The target is a DUF7079 family protein from Chromobacterium.

Target sequence: MENEDELKELCISLSDLFAASDIDYKQIAKKAAKYQISQVENTLFNLVGPILWRECYSTTPEVWGYSGDWLWSEIQNNLTEEKNSNAIKKAYFYIRSIFIKWTIRDEWNRLKDEIHACKSQASQGQ

Starting antibody Fv, with the heavy chain (HC) and light chain (LC) each numbered sequentially: VH: EVQLVESGGGLVQPGGSLRLSCAASGFSSIFSIYHWVRQAPGKGLEWVGWIKRFPGQANYADSVKGRFTISADTSKNTAYLQMNSLRAEDTAVYYCARGSSKSWPLPAEAYNFKYWGQGTLVTVSS VL: DIQMTQSPSSLSASVGDRVTITCRASQDISSFLAWYQQKPGKAPKLLIYSASTLQSGVPSRFSGSGSGTDFTLTISSLQPEDFATYYCQQYFSLPLTFGQGTKVEIK

The predicted pose of the binder on its target:
Amino acid sequence: MENEDELKELCISLSDLFAASDIDYKQIAKKAAKYQISQVENTLFNLVGPILWRECYSTTPEVWGYSGDWLWSEIQNNLTEEKNSNAIKKAYFYIRSIFIKWTIRDEWNRLKDEIHACKSQASQGQ
Amino acid sequence: EVQLVESGGGLVQPGGSLRLSCAASGFSSIFSIYHWVRQAPGKGLEWVGWIKRFPGQANYADSVKGRFTISADTSKNTAYLQMNSLRAEDTAVYYCARGSSKSWPLPAEAYNFKYWGQGTLVTVSS
Amino acid sequence: DIQMTQSPSSLSASVGDRVTITCRASQDISSFLAWYQQKPGKAPKLLIYSASTLQSGVPSRFSGSGSGTDFTLTISSLQPEDFATYYCQQYFSLPLTFGQGTKVEIK
Repeated sequence: MENEDELKELCISLSDLFAASDIDYKQIAKKAAKYQISQVENTLFNLVGPILWRECYSTTPEVWGYSGDWLWSEIQNNLTEEKNSNAIKKAYFYIRSIFIKWTIRDEWNRLKDEIHACKSQASQGQ
Repeated sequence: EVQLVESGGGLVQPGGSLRLSCAASGFSSIFSIYHWVRQAPGKGLEWVGWIKRFPGQANYADSVKGRFTISADTSKNTAYLQMNSLRAEDTAVYYCARGSSKSWPLPAEAYNFKYWGQGTLVTVSS
Repeated sequence: DIQMTQSPSSLSASVGDRVTITCRASQDISSFLAWYQQKPGKAPKLLIYSASTLQSGVPSRFSGSGSGTDFTLTISSLQPEDFATYYCQQYFSLPLTFGQGTKVEIK
């Protein structure tokens, strides 16, 4: 099983925290539970969040052009941009990450609770 | 389960004002989009506008732009429709509506209407 | 603005009939088309989204087809509870727009 394919699936699952609709925290947590919380947090706020946070401010329905493949491609492009950016841009990326964390703090805390519940249930069943 | 309940309809004179509320339950995403859709007696459906619960950005149909204001209370999971300078042609049942939860592509399903309230009647008459 | 035109405006049919309703968009909307059923005094109910995907809990006698500008809702064997008004809706771009409706009545 390729590490990249697993990371892509985790990114797609975590993208649901930015949905304009209901969030199925238990379903996200099932996929996230096999990772350390710190890995899930990093993936959410440094890979997925930067892409989807900007879409919250869109004024038109972008009803096409969003897919798992699109999200993954944008994540790869953004990582390249961050790697090649100067210190001023890196500071903006850091401030953006803080703002994203503040914005979805309740959703993230809810997801963490569900991940812990999934890990506890798996241990109890073993 | 998602449930939407409209309130605030009634009889009002032309030129008057009225505020409608849409209370949502069974849902907590701060990125949810609330739509208002109206239906004049014996007529078809007309989209009025939408609001993103966060950051509070709204968009309007041309027929109501400048007269109606959509707002949201991020702490209460409630959307509002403030209707000013009401005209006889604004007489309608007003529905709030929301798209379905989770699927790919990400934002598309925020713009079809799986969830509807029961509607509240607004009558603009002398 | 994208105009949605339904045909026919009304029709009369008997239980068991095959019913076909069409919806035409004034420009290409890909497959971003939904169908709704509305009974008197009730809110609309989503039947089909993405042109052809049946919403959960909707009977399999309902089906949708088409892409681009021409779309069809089909009821394969009309039941007594299917007498209602049907609307198409595009969600390709703002403003979101509906067809004018098709009333399906008892013959």

Every structure and outcome described here comes from computational prediction, and none from measurement.

## Variant 1: HC P107Y

The swap HC P107Y, in CDR-H3, is expected to enhance affinity over the starting design. That design has no reliably modelled binding mode, so there are no earlier contacts to compare. The new tyrosine only grazes target Ala20 and Val63, which hardly explains the gain. This variant becomes the reference, the best design so far, on which the next swap is made.

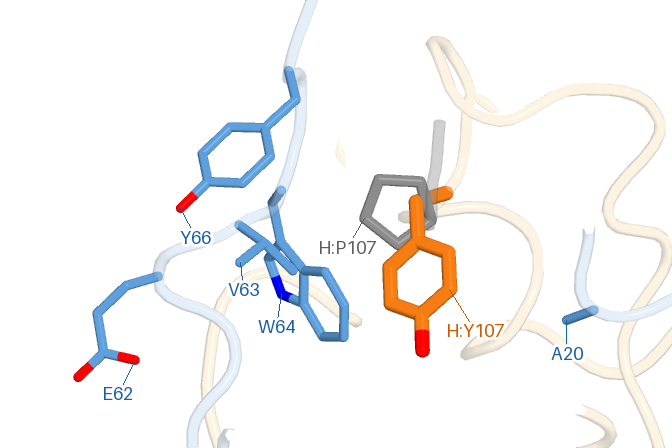
HC P107Y near target Ala20, Glu62, Val63, Trp64 and Tyr66, with the old side chain gray, the new one orange and target residues blue. In every panel, a dashed line is a polar contact in that particular model; the discussion ignores those that don't recur across predictions.

## Variant 2: HC P105L

Also in CDR-H3, HC P105L is expected to enhance affinity greatly. The proline skims target Asp16 and Gly65 to Ser67, whereas leucine packs against Ser67. HC Trp104 loses its contact with target Trp70, but HC Ser28 and Ser101 gain backbone hydrogen bonds to target Asp22 and Ser21, respectively, and HC Lys102 settles against Asp22. Removing the proline ring may let the loop seat more closely. The swap is carried forward.

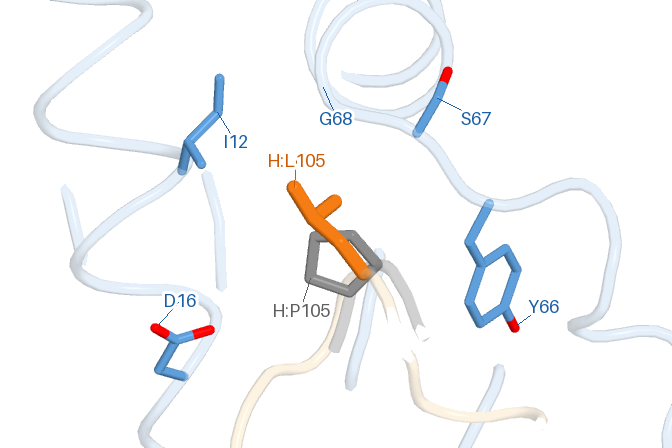
HC P105L with target Ile12, Asp16, Tyr66, Ser67 and Gly68.

## Variant 3: LC Y91D

LC Y91D, in CDR-L3, is expected to reduce affinity sharply. The tyrosine has no stable target contact, yet with aspartate the complex is no longer placed with confidence. The cause may be indirect, since an aromatic residue here could support the neighbouring loops. The reference is unchanged.

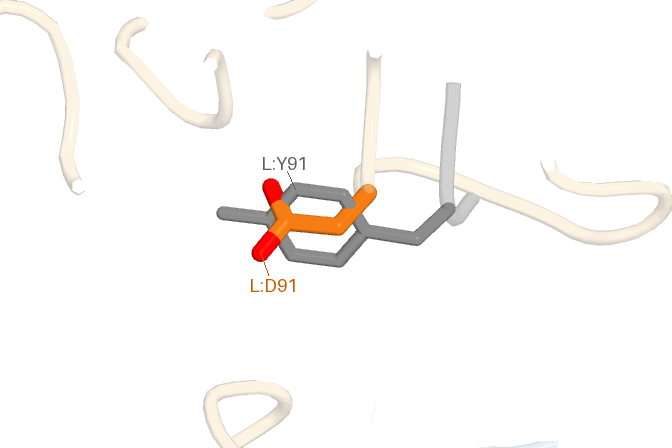
LC Y91D, with no target residue close enough to be drawn.

## Variant 4: HC G99Y

With HC G99Y in CDR-H3, affinity is expected to fall steeply. The glycine backbone hydrogen-bonds to target Ser21, while tyrosine instead packs against Ala20 and Ser21. HC Ile30 and Phe54 gain contacts with target Glu107 and Tyr57, but those of HC Ser28, Ser101 and Lys102 with target Ser21 and Asp22 disappear. The ring probably holds this target loop too far away for backbone pairing. Glycine stays.

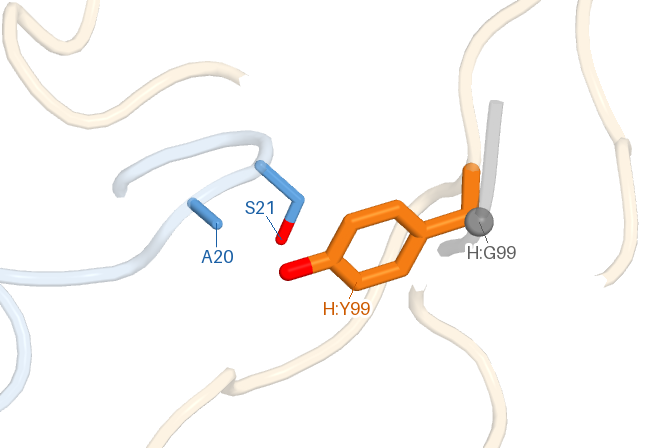
HC G99Y beside target Ala20 and Ser21.

## Variant 5: HC S103E

A large reduction in affinity is expected from HC S103E. This CDR-H3 serine hydrogen-bonds to target Asp16, and the glutamate variant has no dependable docking geometry. A longer, negatively charged side chain plausibly crowds the site and repels the aspartate. The swap is dropped.

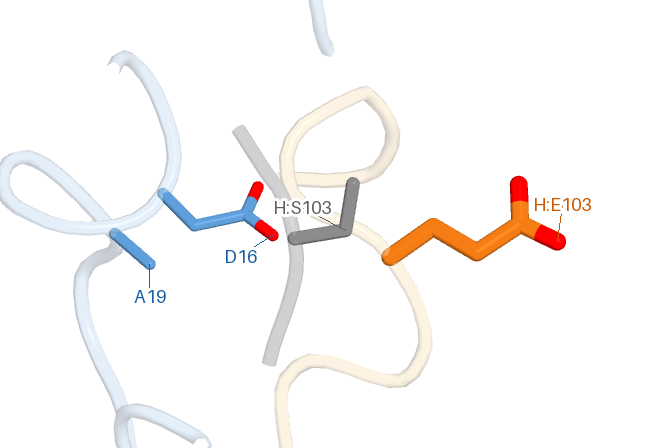
HC S103E near target Asp16 and Ala19.

## Variant 6: HC F31L and LC F32Y

Together, HC F31L in CDR-H1 and LC F32Y in CDR-L1 are expected to reduce affinity substantially. HC Phe31 packs against target Leu17, Phe18, Cys56 and Ile104, of which leucine retains only Phe18 and Cys56. LC Phe32 rests on target Trp64, whereas tyrosine merely brushes Trp64 and Gly65. The backbone bonds of HC Ser28 and Ser101 also go. Both sites lose hydrophobic packing, so the cost cannot be assigned to either swap alone, and neither is kept.

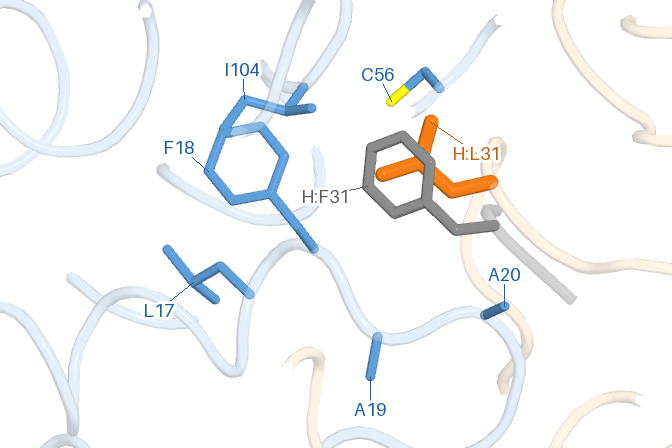
HC F31L among target Leu17, Phe18, Ala19, Ala20, Cys56 and Ile104.

## Variant 7: LC L94A

LC L94A, in CDR-L3, is expected to leave affinity about the same. Leucine packs against target Pro61, while alanine makes no lasting contact. Hydrogen bonds from HC Ser28 to target Asp22 and from HC Lys52 to the backbone of target Cys56 are lost as well, which suggests that these contacts contribute little. The reference keeps its leucine.

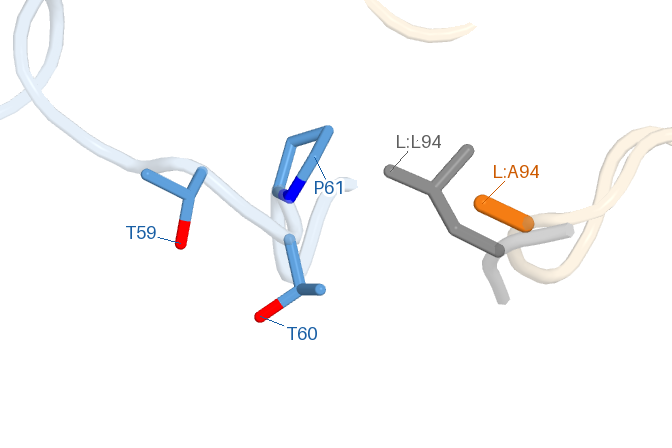
LC L94A near target Thr59, Thr60 and Pro61.

## Variant 8: HC S103W

HC S103W is expected to reduce affinity severely. The indole replaces the small hydroxyl group that bonds to target Asp16, and no credible binding mode remains. Because neutral tryptophan and charged glutamate are both poorly tolerated, limited space may be the common cause. Serine is retained.

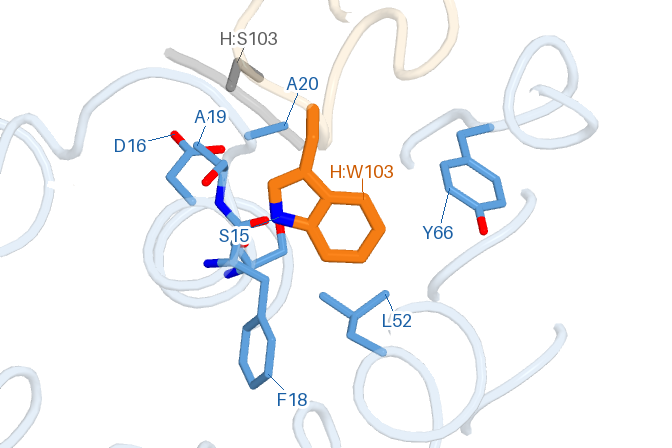
HC S103W laid onto the reference pose, near target Ser15, Asp16, Phe18, Leu52 and Tyr66.

## Variant 9: HC F54N

In CDR-H2, HC F54N is expected to cause a large drop in affinity. Phenylalanine lies against target Trp53 and Thr103, whereas the asparagine variant cannot be confidently positioned. A small polar amide is probably a poor substitute for a ring covering this largely nonpolar surface. The reference stands.

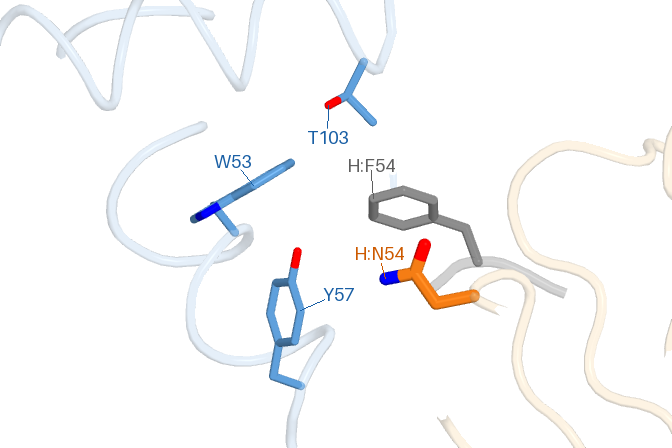
HC F54N laid onto the reference pose, with target Trp53, Tyr57 and Thr103.

## Variant 10: HC S32R

Affinity is expected to be greatly reduced by HC S32R in CDR-H1. Serine hydrogen-bonds to the backbone of target Ser21, and with arginine the binding mode becomes uncertain. Although acidic target residues lie nearby, a short side chain that reaches the backbone implies a close approach, probably too close for arginine. The swap is not carried forward.

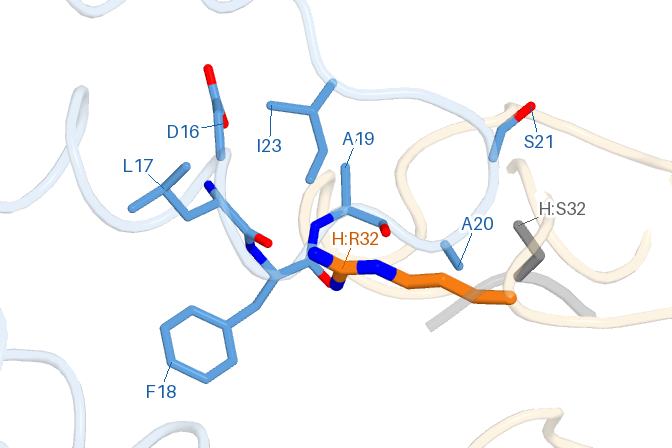
HC S32R laid onto the reference pose, beside target Asp16 to Ser21 and Ile23.

## Variant 11: HC S28K

Little change in affinity is expected from HC S28K, also in CDR-H1. The serine backbone hydrogen-bonds to target Asp22, while lysine only brushes Asp22 and Glu107, forming no salt bridge. The position seems to have room for a long side chain, but proximity to acidic residues brings no evident benefit. The reference remains as it is.

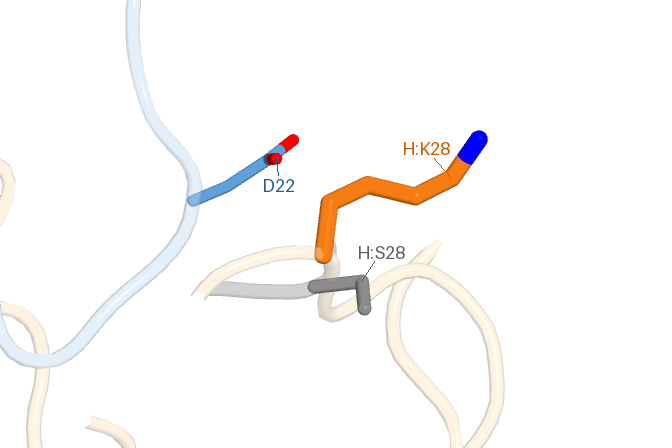
HC S28K near target Asp22.

## Variant 12: HC F31W

The swap HC F31W is expected to reduce affinity. Like phenylalanine, tryptophan packs against target Phe18, Cys56 and Ile104. It also reaches Ala19 and exchanges packing on Leu17 for a hydrogen bond to that residue's backbone. These contacts do not account for the decline, although the larger ring may strain the fit. Phenylalanine stays.

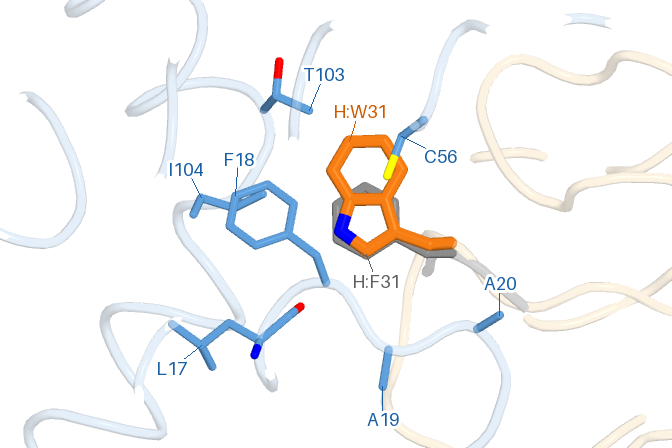
HC F31W among target Leu17, Phe18, Ala19, Cys56 and Ile104.

## Variant 13: HC S29K

HC S29K, in CDR-H1, is expected to reduce affinity drastically. Serine hydrogen-bonds to the backbone of target Ala19 and packs against Ile23, and the lysine variant has no well-defined placement. Unlike its neighbour at HC position 28, this residue appears tightly enclosed by the target loop. The swap is discarded.

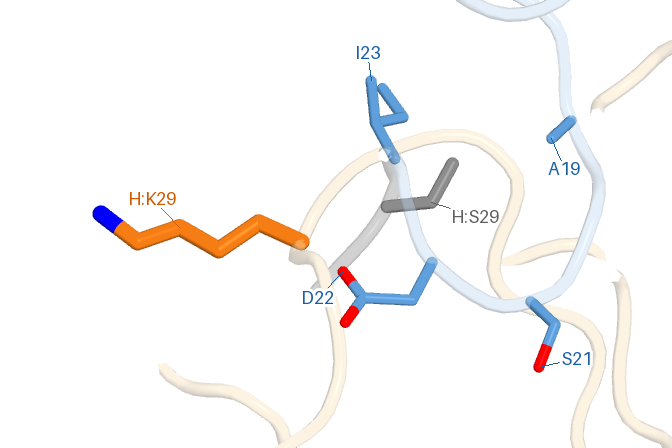
HC S29K laid onto the reference pose, with target Ala19, Ser21, Asp22 and Ile23.

## Variant 14: HC Y34F and HC Y107P

Combining HC Y34F in CDR-H1 with HC Y107P, which restores the original CDR-H3 proline, is expected to enhance affinity greatly. Neither residue at HC position 34 contacts the target consistently. HC Tyr107, which in the reference packs against target Ala20, Val63 and Tyr66, gives way to a proline resting on Val63 and Gly65.

Elsewhere, HC Arg98 forms a salt bridge with target Asp22, HC Phe27 packs against target Arg110, and HC Phe54 reaches target Cys56. The backbone bonds of HC Ser28 and Gly99 are lost, as is the contact of HC Gln57 with target Thr59. This pattern suggests that the loops reseat, but the benefit cannot be divided between the swaps. The earlier advantage of HC Tyr107 may depend on the surrounding sequence. Both swaps enter the new reference.

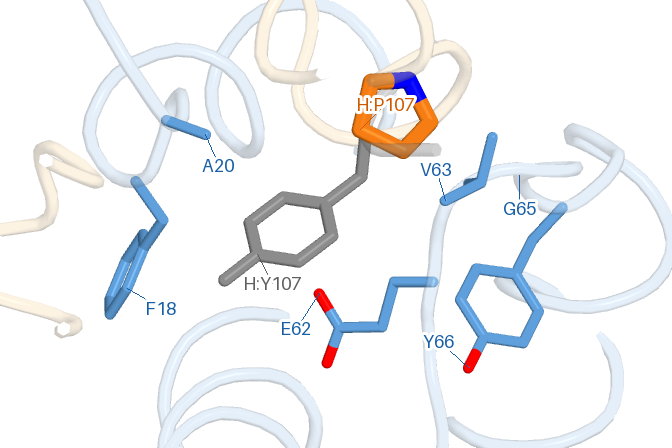
HC Y107P with target Ala20, Glu62, Val63, Gly65 and Tyr66.

## Variant 15: HC S101D

For HC S101D in CDR-H3, affinity is expected to be greatly reduced. The serine backbone pairs with target Ser21 and Asp22. Aspartate keeps the Asp22 pairing and bonds to the backbone of Ala20, but loses Ser21. HC Ile30, Gln57 and Gly99 gain contacts, while the HC Arg98 salt bridge, the backbone bond between HC Ser29 and target Ser21, and the packing of HC Pro107 on target Val63 disappear. An added negative charge near target Asp22 plausibly unsettles this network. Serine is kept.

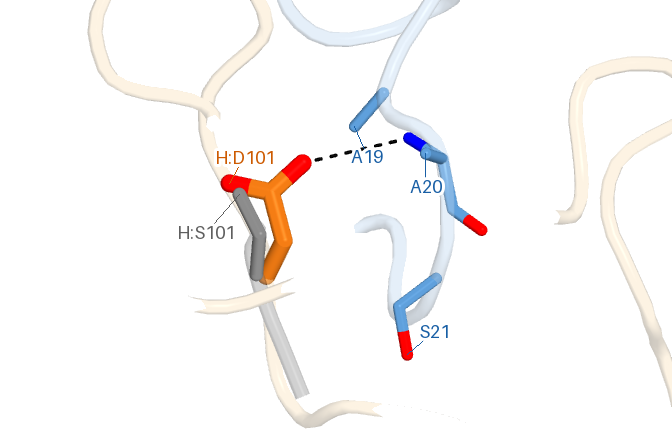
HC S101D beside target Ala19, Ala20 and Ser21.

## What the target favors

The best design overall is variant 14. It differs from the start only by HC Y34F and HC P105L, yet has a confidently modelled interface and is expected to bind far more strongly.

Final sequence: VH: EVQLVESGGGLVQPGGSLRLSCAASGFSSIFSIFHWVRQAPGKGLEWVGWIKRFPGQANYADSVKGRFTISADTSKNTAYLQMNSLRAEDTAVYYCARGSSKSWLLPAEAYNFKYWGQGTLVTVSS VL: DIQMTQSPSSLSASVGDRVTITCRASQDISSFLAWYQQKPGKAPKLLIYSASTLQSGVPSRFSGSGSGTDFTLTISSLQPEDFATYYCQQYFSLPLTFGQGTKVEIK

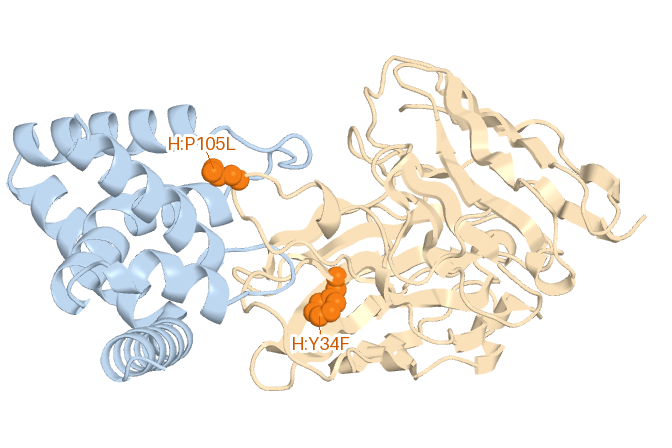
The final complex, with the target pale blue, the binder pale orange and the side chains that differ from the start shown as orange spheres.

The predictions favor small residues around the target loop from Ala19 to Ile23. HC Ser29, Ser32, Ile33, Ser100 and Ser101 hydrogen-bond to this loop, largely through backbone atoms, while HC Arg98 supplies a positive charge opposite Asp22. Glycine is preferred at HC position 99 and serine at 103, although neither keeps its earlier hydrogen bond in the final model.

Around this polar core, the models favor hydrophobic side chains. HC Phe31 covers target Phe18 and Ile104, and HC Phe54 covers target Trp53, Cys56 and Thr103. HC Trp104, never itself swapped, lies among target Ser15, Phe18, Leu52, Glu55, Tyr66 and Trp70. HC Leu105 now packs against target Ile12, Tyr66, Ser67 and Leu71 and pairs with the Tyr66 backbone. HC Pro107 and Tyr111 meet target Val63, and LC Phe32 and Phe92 meet target Trp64.

The predictions argue against bulky side chains at HC positions 29, 32, 99 and 103, acidic ones at HC 101 and 103, tryptophan at HC 31, and a small polar residue at HC 54. They also favor keeping LC Tyr91 despite its lack of steady target contact. HC position 28 and LC position 94 appear more tolerant, although neither swap tried there is expected to enhance affinity.